Fitting a nanobody to a BlaI/MecI/CopY regulator

A glutamate on a helix, beside a loop carrying valine and leucine, puts a negative charge right next to an oily patch. This site belongs to our target, a BlaI/MecI/CopY family transcriptional regulator from Eubacteriales, and the binder is a 113-residue nanobody. Every structure and outcome here is computed, and none is measured.

Target sequence: MRRVKISDAEWEIMKALWSNTSDRGMTLGEIVRALDENNMWSYTTIRTLLVRLISKGAVAADRTSGVYRYSTVLSKEECIANEVKSFVSRIFDNSPSQYIAALVRDGNLDEHEIKEIKKILAEIDKE

Starting nanobody: QVQLQESGGGLVQAGGSLRLSCAASGNISSIDTMGWYRQAPGKEREFVAAIRRDGRTYYADSVKGRFTISRDNAKNTVYLQMNSLKPEDTAVYYCASGAQSYWGQGTQVTVSS

This is the structural model for those sequences.
């Protein structure tokens, strides 16, 4: 059985839900408002994407308050880890070091990114 | 790699109860969400229930009030208590984790009328 595949459009909805700090989840109207400035999707499109995310088990709806509120079932960290693992497996033959080498060779890492990467590696070395 | 092992499936009369277990092993330190999915013959796999490490739970509408998901973090095991079972609950039940990157082999639940 294959892992859940979250499309780019669905990912935008997940990001909105992960950014919500309320324990209650977001209404459809709140999701539409959160996406309006950055995305030009219609109300109908967002509703369709929510239905797909619910069927995938990535989002859950709750009706306790008399209106549907949506929250993520899957954590952001888990979804990111899954996407990274899939990408490295498909493109770099399960070799994270080959992925890092490709980024370094391309020369697109600015000083801030290099500093952050060094910081992350330093924390791993302390283990 | 994470390994998931389900147990607890079987044949039960309508109105009865079953308790499914899913034990996780391997590199489980990054796993937060664990959950249950089911697939009946000729139907698409559907979400049943999930639980996060912090204890938050989620249920499909079709099972709310009848099924309870719980978790023993010390044993890395998730349980699905299924009460008031109906013939339409008949399916292969699968455990999943890691944003569904890892799946168990499934356990058959059959509810007879």
């Amino acid at each position: 059985m294959r892992r859940v595949k979250i499309s780019d459009a669905e990912w935008e909805i997940m990001k909105a839900l992960w950014s919500n700090t309320s324990d209650r989840g977001m209404t459809l109207g709140e999701i539409v408002r959160a996406l309006d400035e950055n995305n030009m999707w219609s109300y109908t499109t967002i509703r369709t994407l929510l239905v797909r995310l619910i069927s995938k088990g990535a989002v859950a709806a709750d009706r306790t308050s008399g209106v549907y509120r949506y929250s993520t079932v899957l954590s952001k960290e888990e979804c990111i880890a899954n996407e990274v693992k899939s990408f490295v497996s498909r493109i770099f033959d399960n070799s994270p070091s080959q992925y890092i080498a490709a980024l370094v060779r391309d020369g697109n890492l600015d000083e801030h990114e290099i500093k952050e990467i060094k910081k992350i590696l330093a924390e791993i070395d302390k283990e | 790699q994470v390994q998931l092992q389900e147990s607890g499936g079987g044949l039960v009369q309508a109105g009865g109860s079953l308790r499914l277990s899913c034990a996780a092993s391997g590199n489980i330190s990054s796993i937060d969400t664990m959950g249950w999915y089911r697939q009946a013959p000729g139907k698409e796999r559907e979400f049943v229930a999930a639980i996060r490490r912090d204890g938050r739970t989620y249920y499909a509408d079709s099972v709310k009030g009848r099924f309870t998901i719980s978790r023993d973090n010390a044993k890395n095991t998730v349980y699905l208590q299924m009460n008031s079972l109906k013939p339409e609950d008949t399916a292969v039940y699968y455990c999943a984790s890691g944003a569904q990157s890892y799946w168990g082999q499934g356990t058959q639940v059959t509810v007879s009328s």

Numbering is sequential along each chain, with no antibody scheme. The glutamate is target E78, and residues not marked as the target's are the binder's. The nanobody meets the site with its framework and its binding loops, including T33 in CDR1, R52 and Y58 in CDR2, and A99 to Y102 in CDR3. Each round builds on the best design so far, and only improvements are carried forward.

Q: Is Q100E an improvement over the starting design?

A: No, it's a predicted step backward. Glutamine rests against target V4 and hydrogen-bonds to the backbone of target K56. Glutamate instead forms a salt bridge with target K85, while T33, R45 and R52 lose packing. The new charge pair may pull the binder out of position.

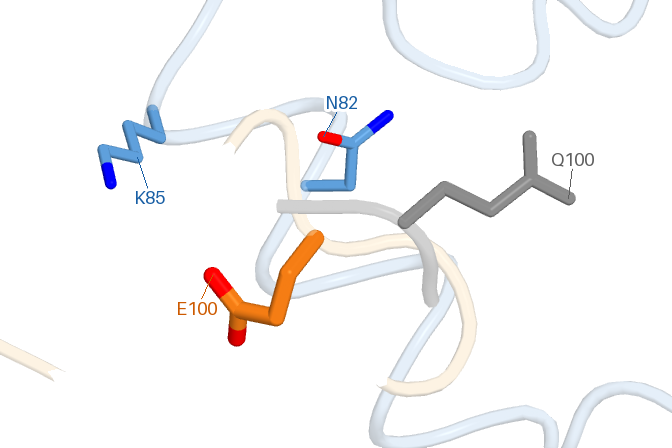
Q100E near target N82 and K85, with the old binder overlaid on the new pose (old side chain gray, new orange, target residues blue). Here and below, any dashes link polar atoms that lie close in one sampled model; the description keeps to bonds found in a majority of the models.

Q: How would you describe the impact of A99H on predicted binding?

A: Negative, most likely. Alanine nestles against target E78, C79 and N82. Histidine adds a hydrogen bond to target N82 but leaves target C79, suggesting that this spot suits a small side chain.

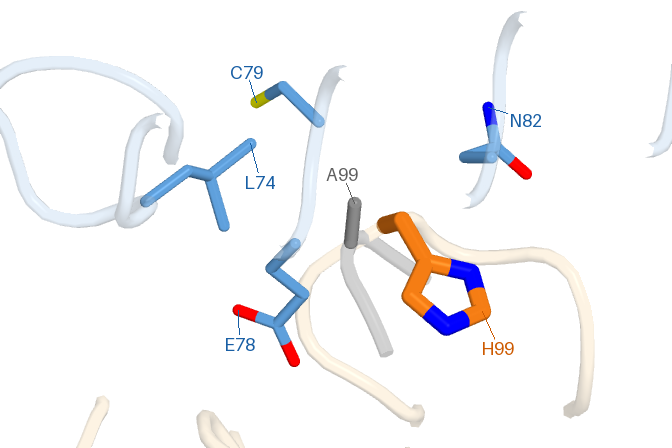
A99H among target L74, E78, C79 and N82.

Q: Up, down, or flat: predicted binding after Y58A?

A: Sharply down. Tyrosine lies against target A60, T72 and V73 and hydrogen-bonds to the backbone of that threonine. Alanine has neither ring nor hydroxyl, and no reliable pose emerges.

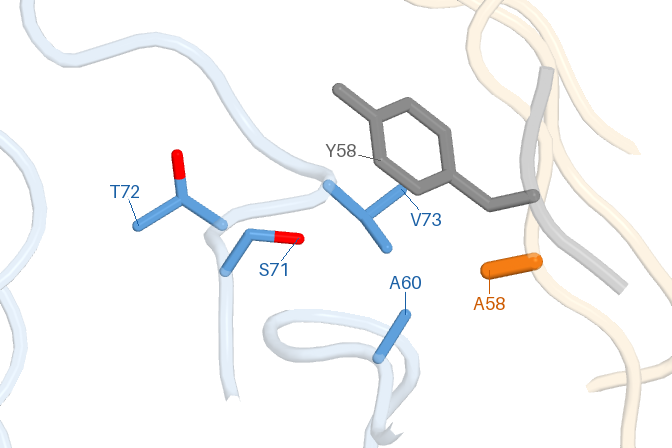
Y58A beside target A60, T72 and V73.

Q: Does S101D affect how the nanobody binds?

A: It seems to: modelled binding weakens. Serine's hydrogen bond to target N82 gives way to a salt bridge with target K85. A99 leaves target E78 and C79 for a backbone bond with target V4, so CDR3 appears to shift.

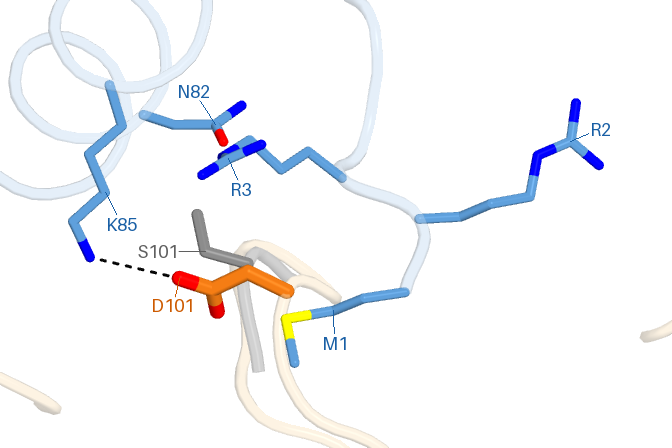
S101D with target R3, N82 and K85.

Q: Does D32N/R52L/Q100E improve on the best design so far?

A: No, the prediction is worse. N32 removes a negative charge near target E78, but L52 gives up target S75 and only grazes target V73. E100 leaves target V4 and K56, and Y58 lets go of target T72. The blame can't be assigned to any one substitution.

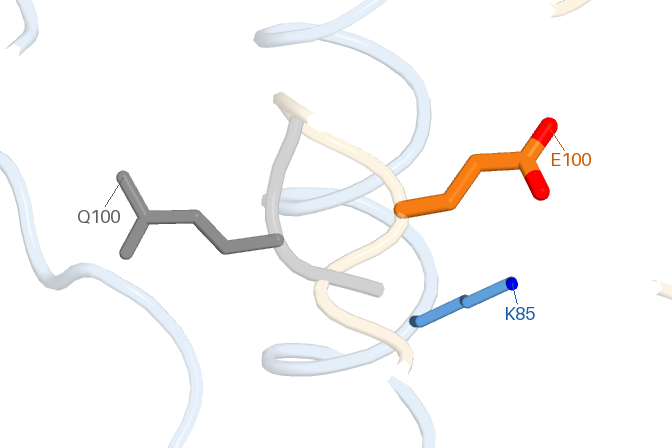
Q100E near target K85, with the old binder overlaid on the new pose.

Q: What is the expected impact of T33P?

A: Negative, most likely. Threonine hydrogen-bonds to target E78 and the backbone of target V73, whereas proline keeps only the packing against target L74. D32, R52 and Y58 also lose contacts, perhaps because the rigid ring reshapes CDR1.

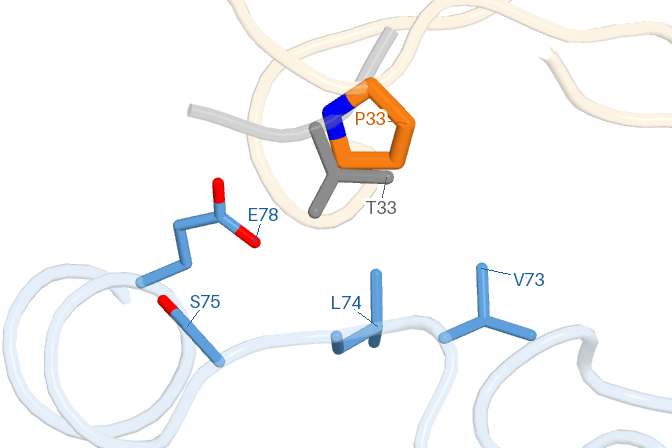
T33P beside target V73, L74 and E78.

Q: Up, down, or flat: computed binding after G98L/Q100R/S101E?

A: Far down. L98 reaches target L74, and E101 trades its hydrogen bond to target N82 for a salt bridge with target R3. But R100 scarcely meets the target, and T33 loses hold of target V73. New contacts in one loop may cost contacts in another.

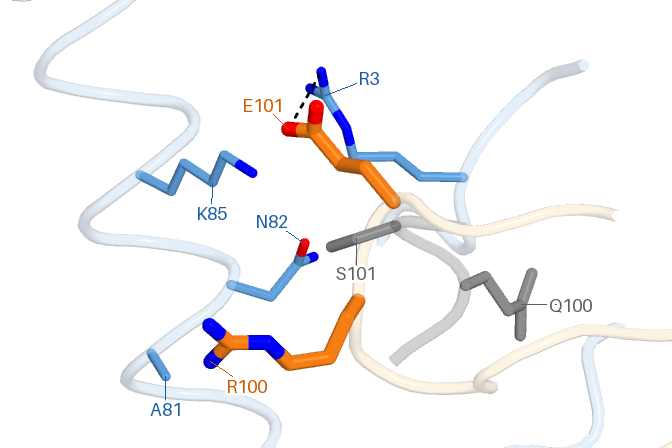
Q100R/S101E near target R3, A81 and K85, with the old binder overlaid on the new pose.

Q: Does T33Y/Q100R/S101E change binding?

A: It seems to: predicted binding weakens greatly. Larger side chains replace residues that bonded to target E78, K56 and N82. Crowding is plausible, but there is no trustworthy pose to check.

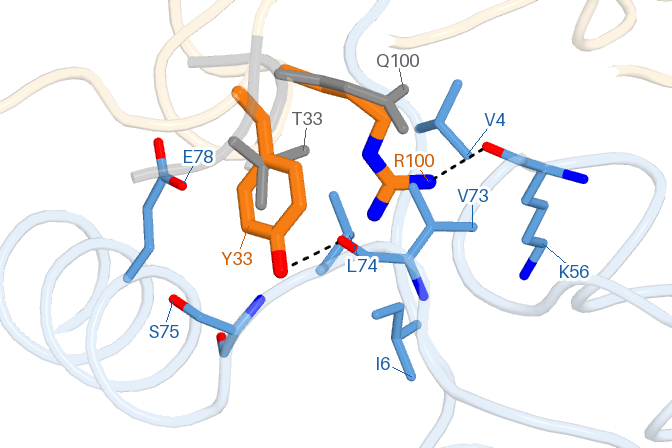
T33Y/Q100R with target V4, K56, V73 and E78.

Q: Is Q100I an improvement?

A: No, it's a step backward in the model. Isoleucine stays against target V4 and adds target L74, but drops the bond to target K56, while Y58 loses packing with target T72. These contacts don't clearly explain the decline.

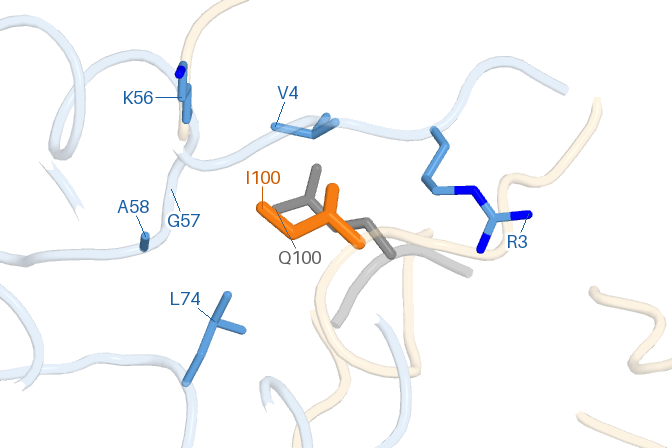
Q100I among target V4, K56 and L74.

Q: How would you describe the predicted impact of S30N/R52Y/S101D?

A: Strongly negative. S30 only skims target E78, while R52 leans on target S75 and S101 bonds to target N82. The variant finds no dependable placement. S101D is unfavorable alone, and the other substitutions may add to the damage.

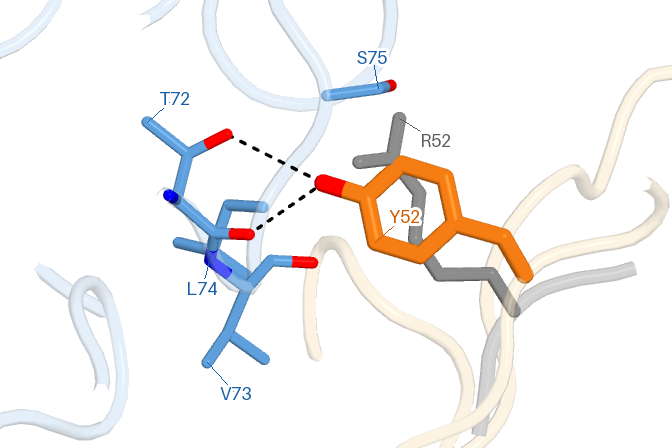
R52Y beside target T72 through S75.

Q: Up, down, or flat: modelled binding after Y58L/A99W/Q100L?

A: Steeply down, with no convincing pose. The ring against target V73 is gone, a bulky tryptophan replaces the alanine by target C79, and position 100 turns oily. Any of these could contribute.

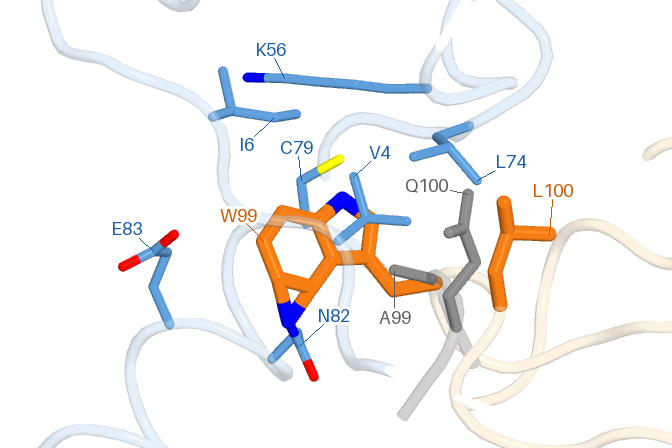
A99W/Q100L with target V4, L74, C79 and N82.

Q: Does S30D affect predicted binding?

A: It doesn't appear to. Serine merely brushes target E78, and aspartate makes no lasting contact, so this CDR1 position looks peripheral. S30 stays.

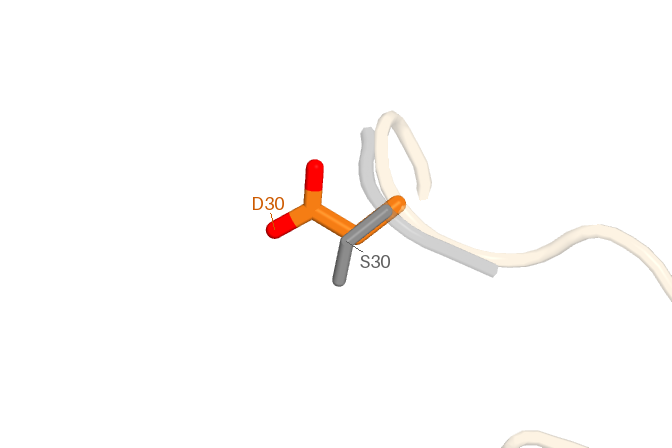
S30D, with no target residue close enough to draw.

Q: Is T33K better than the best design so far?

A: No, it's predicted to be much worse. Lysine could in principle pair with target E78, yet no reliable pose forms. A long, charged chain probably suits target V73 and L74 poorly, and those are what threonine rests against.

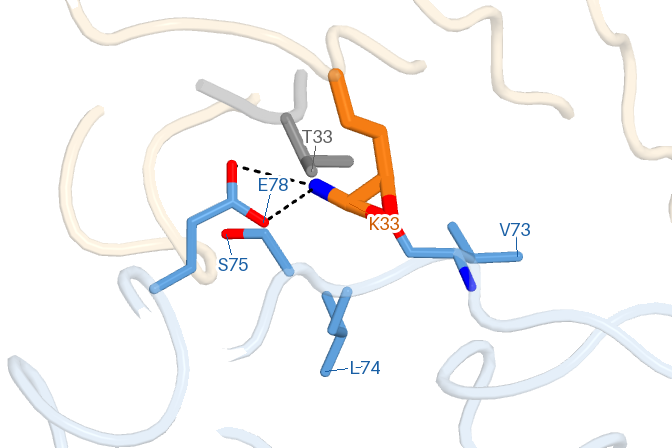
T33K near target V73, L74 and E78.

Q: What impact does A99L/Q100F/S101Q have on computed binding?

A: A large negative one. L99 and F100 both gain packing with target L74, and Q101 meets target R3 in place of target N82. Meanwhile K64, Y94 and Y102 lose their contacts with target A61, M1 and K85, respectively. A bulkier CDR3 may unseat the wider interface.

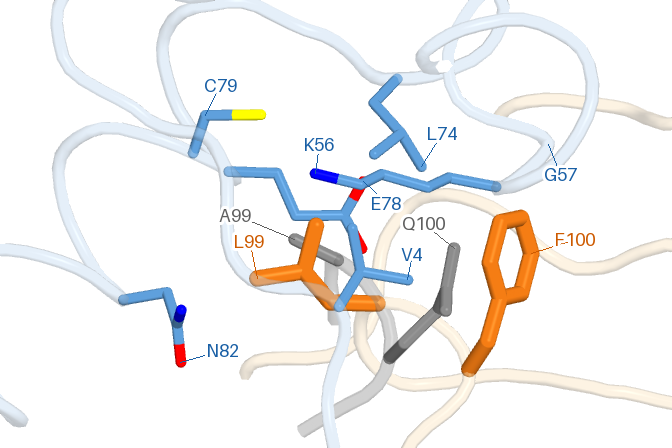
A99L/Q100F among target V4, L74, E78 and N82.

Q: Up, down, or flat: predicted binding after T33L/A50G/S101T?

A: Up, and all three are carried forward. L33 gives up threonine's hydrogen bonds and only grazes the target, while G50 loses a faint touch on target V73. T101 keeps the bond to target N82 and adds packing against target K85.

Elsewhere, R52 leaves target S75 for a salt bridge with target E78, as D32 loses its bond to that glutamate. Framework residues Y37 and F47 gain contacts with target K56 and S55. The benefit may come from this resettling, though no single substitution can take the credit.

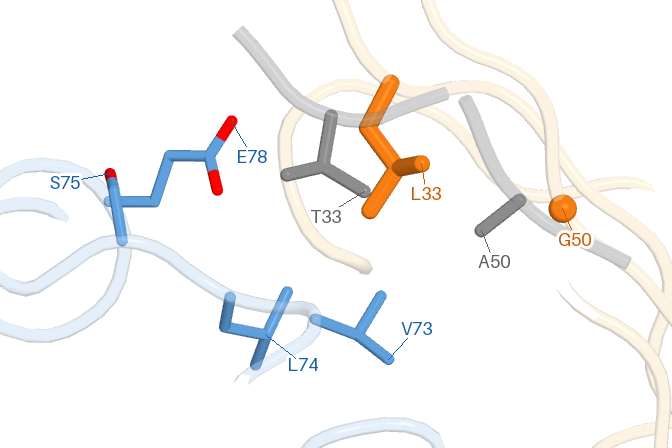
T33L/A50G beside target V73, L74, S75 and E78.

Q: Does adding Q100G affect binding?

A: It seems to: predicted binding improves, and the substitution is kept. Glycine gives up the bond to target K56 and hardly touches target V4, but L33, Y37 and A99 now settle against target V73, V4 and L74, respectively. Losing the side chain, or freeing the backbone, may let these residues move closer.

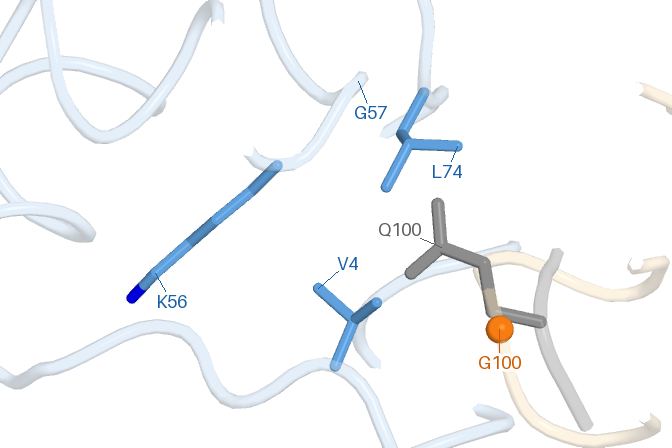
Q100G with target V4, K56, G57 and L74.

Q: Does D32K/Y58E/T101Q improve on the best design so far?

A: No, it's a big predicted step backward, with no credible pose. K32 puts a positive charge near target E78, but E58 replaces the ring on target V73 with an acid, and Q101 lengthens the side chain at target N82. Their effects can't be separated.

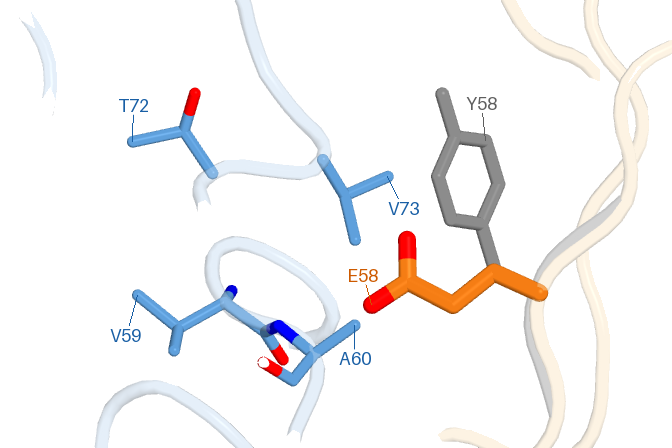
Y58E near target A60, T72 and V73, with the variant overlaid on the earlier pose.

Q: How would you describe the modelled impact of Y102W?

A: Negligible, most likely. Tyrosine's hydrogen bond to target K85 fades to a light touch, and L33 slips off target V73. Neither contact seems decisive, and Y102 stays.

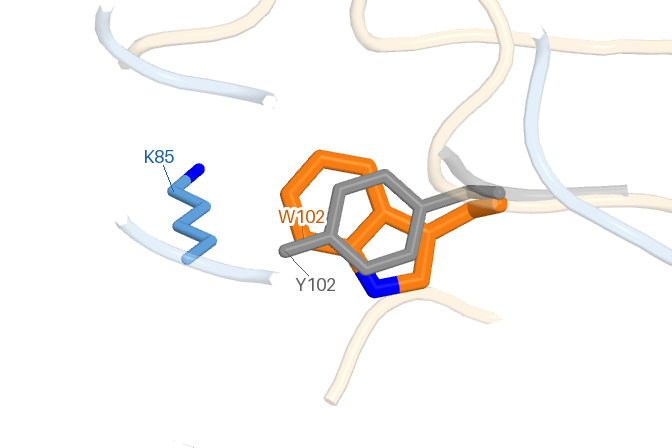
Y102W beside target K85.

Q: Up, down, or flat: expected binding after R52L?

A: Far down. Arginine now forms the salt bridge with target E78 and a hydrogen bond to the backbone of target V73. Leucine's side chain can make neither, and no reliable pose remains, which points to R52 as an anchor.

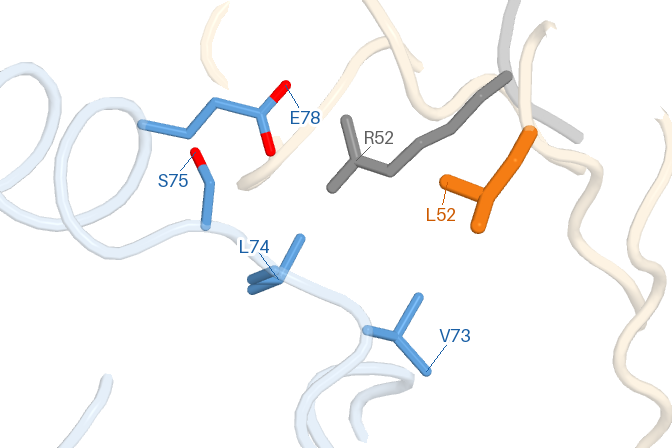
R52L near target V73, S75 and E78.

The overall best design is T33L/A50G/Q100G/S101T. It is predicted to bind far better than the start, with moderate confidence in the modelled interface.

Its sequence: QVQLQESGGGLVQAGGSLRLSCAASGNISSIDLMGWYRQAPGKEREFVAGIRRDGRTYYADSVKGRFTISRDNAKNTVYLQMNSLKPEDTAVYYCASGAGTYWGQGTQVTVSS

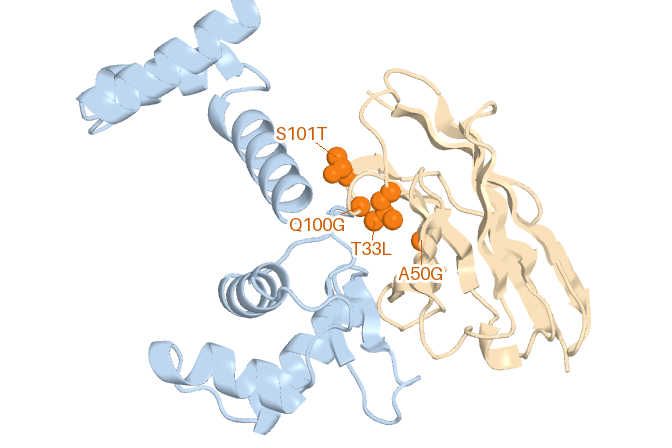
The final complex, with the target pale blue, the binder pale orange and changed side chains as orange spheres.

So what does this target want? The predictions favor an arginine at binder position 52 to pair with target E78, and a tyrosine at 58 to cover target V73. They favor a compact CDR3: alanine at 99 against target L74, glycine at 100, and a small hydroxyl side chain at 101 bonding to target N82. Leucine at 33 fits by target V73, though it is tested only alongside G50 and T101. The framework contributes too, with Y37 and F47 along target S55 to G57, and R45, Y94 and W103 around target R2.

The predictions argue against proline or lysine at 33, removing the arginine at 52 or the ring at 58, and adding bulk or charge at 99 to 101, even when that charge gains a salt bridge with target K85.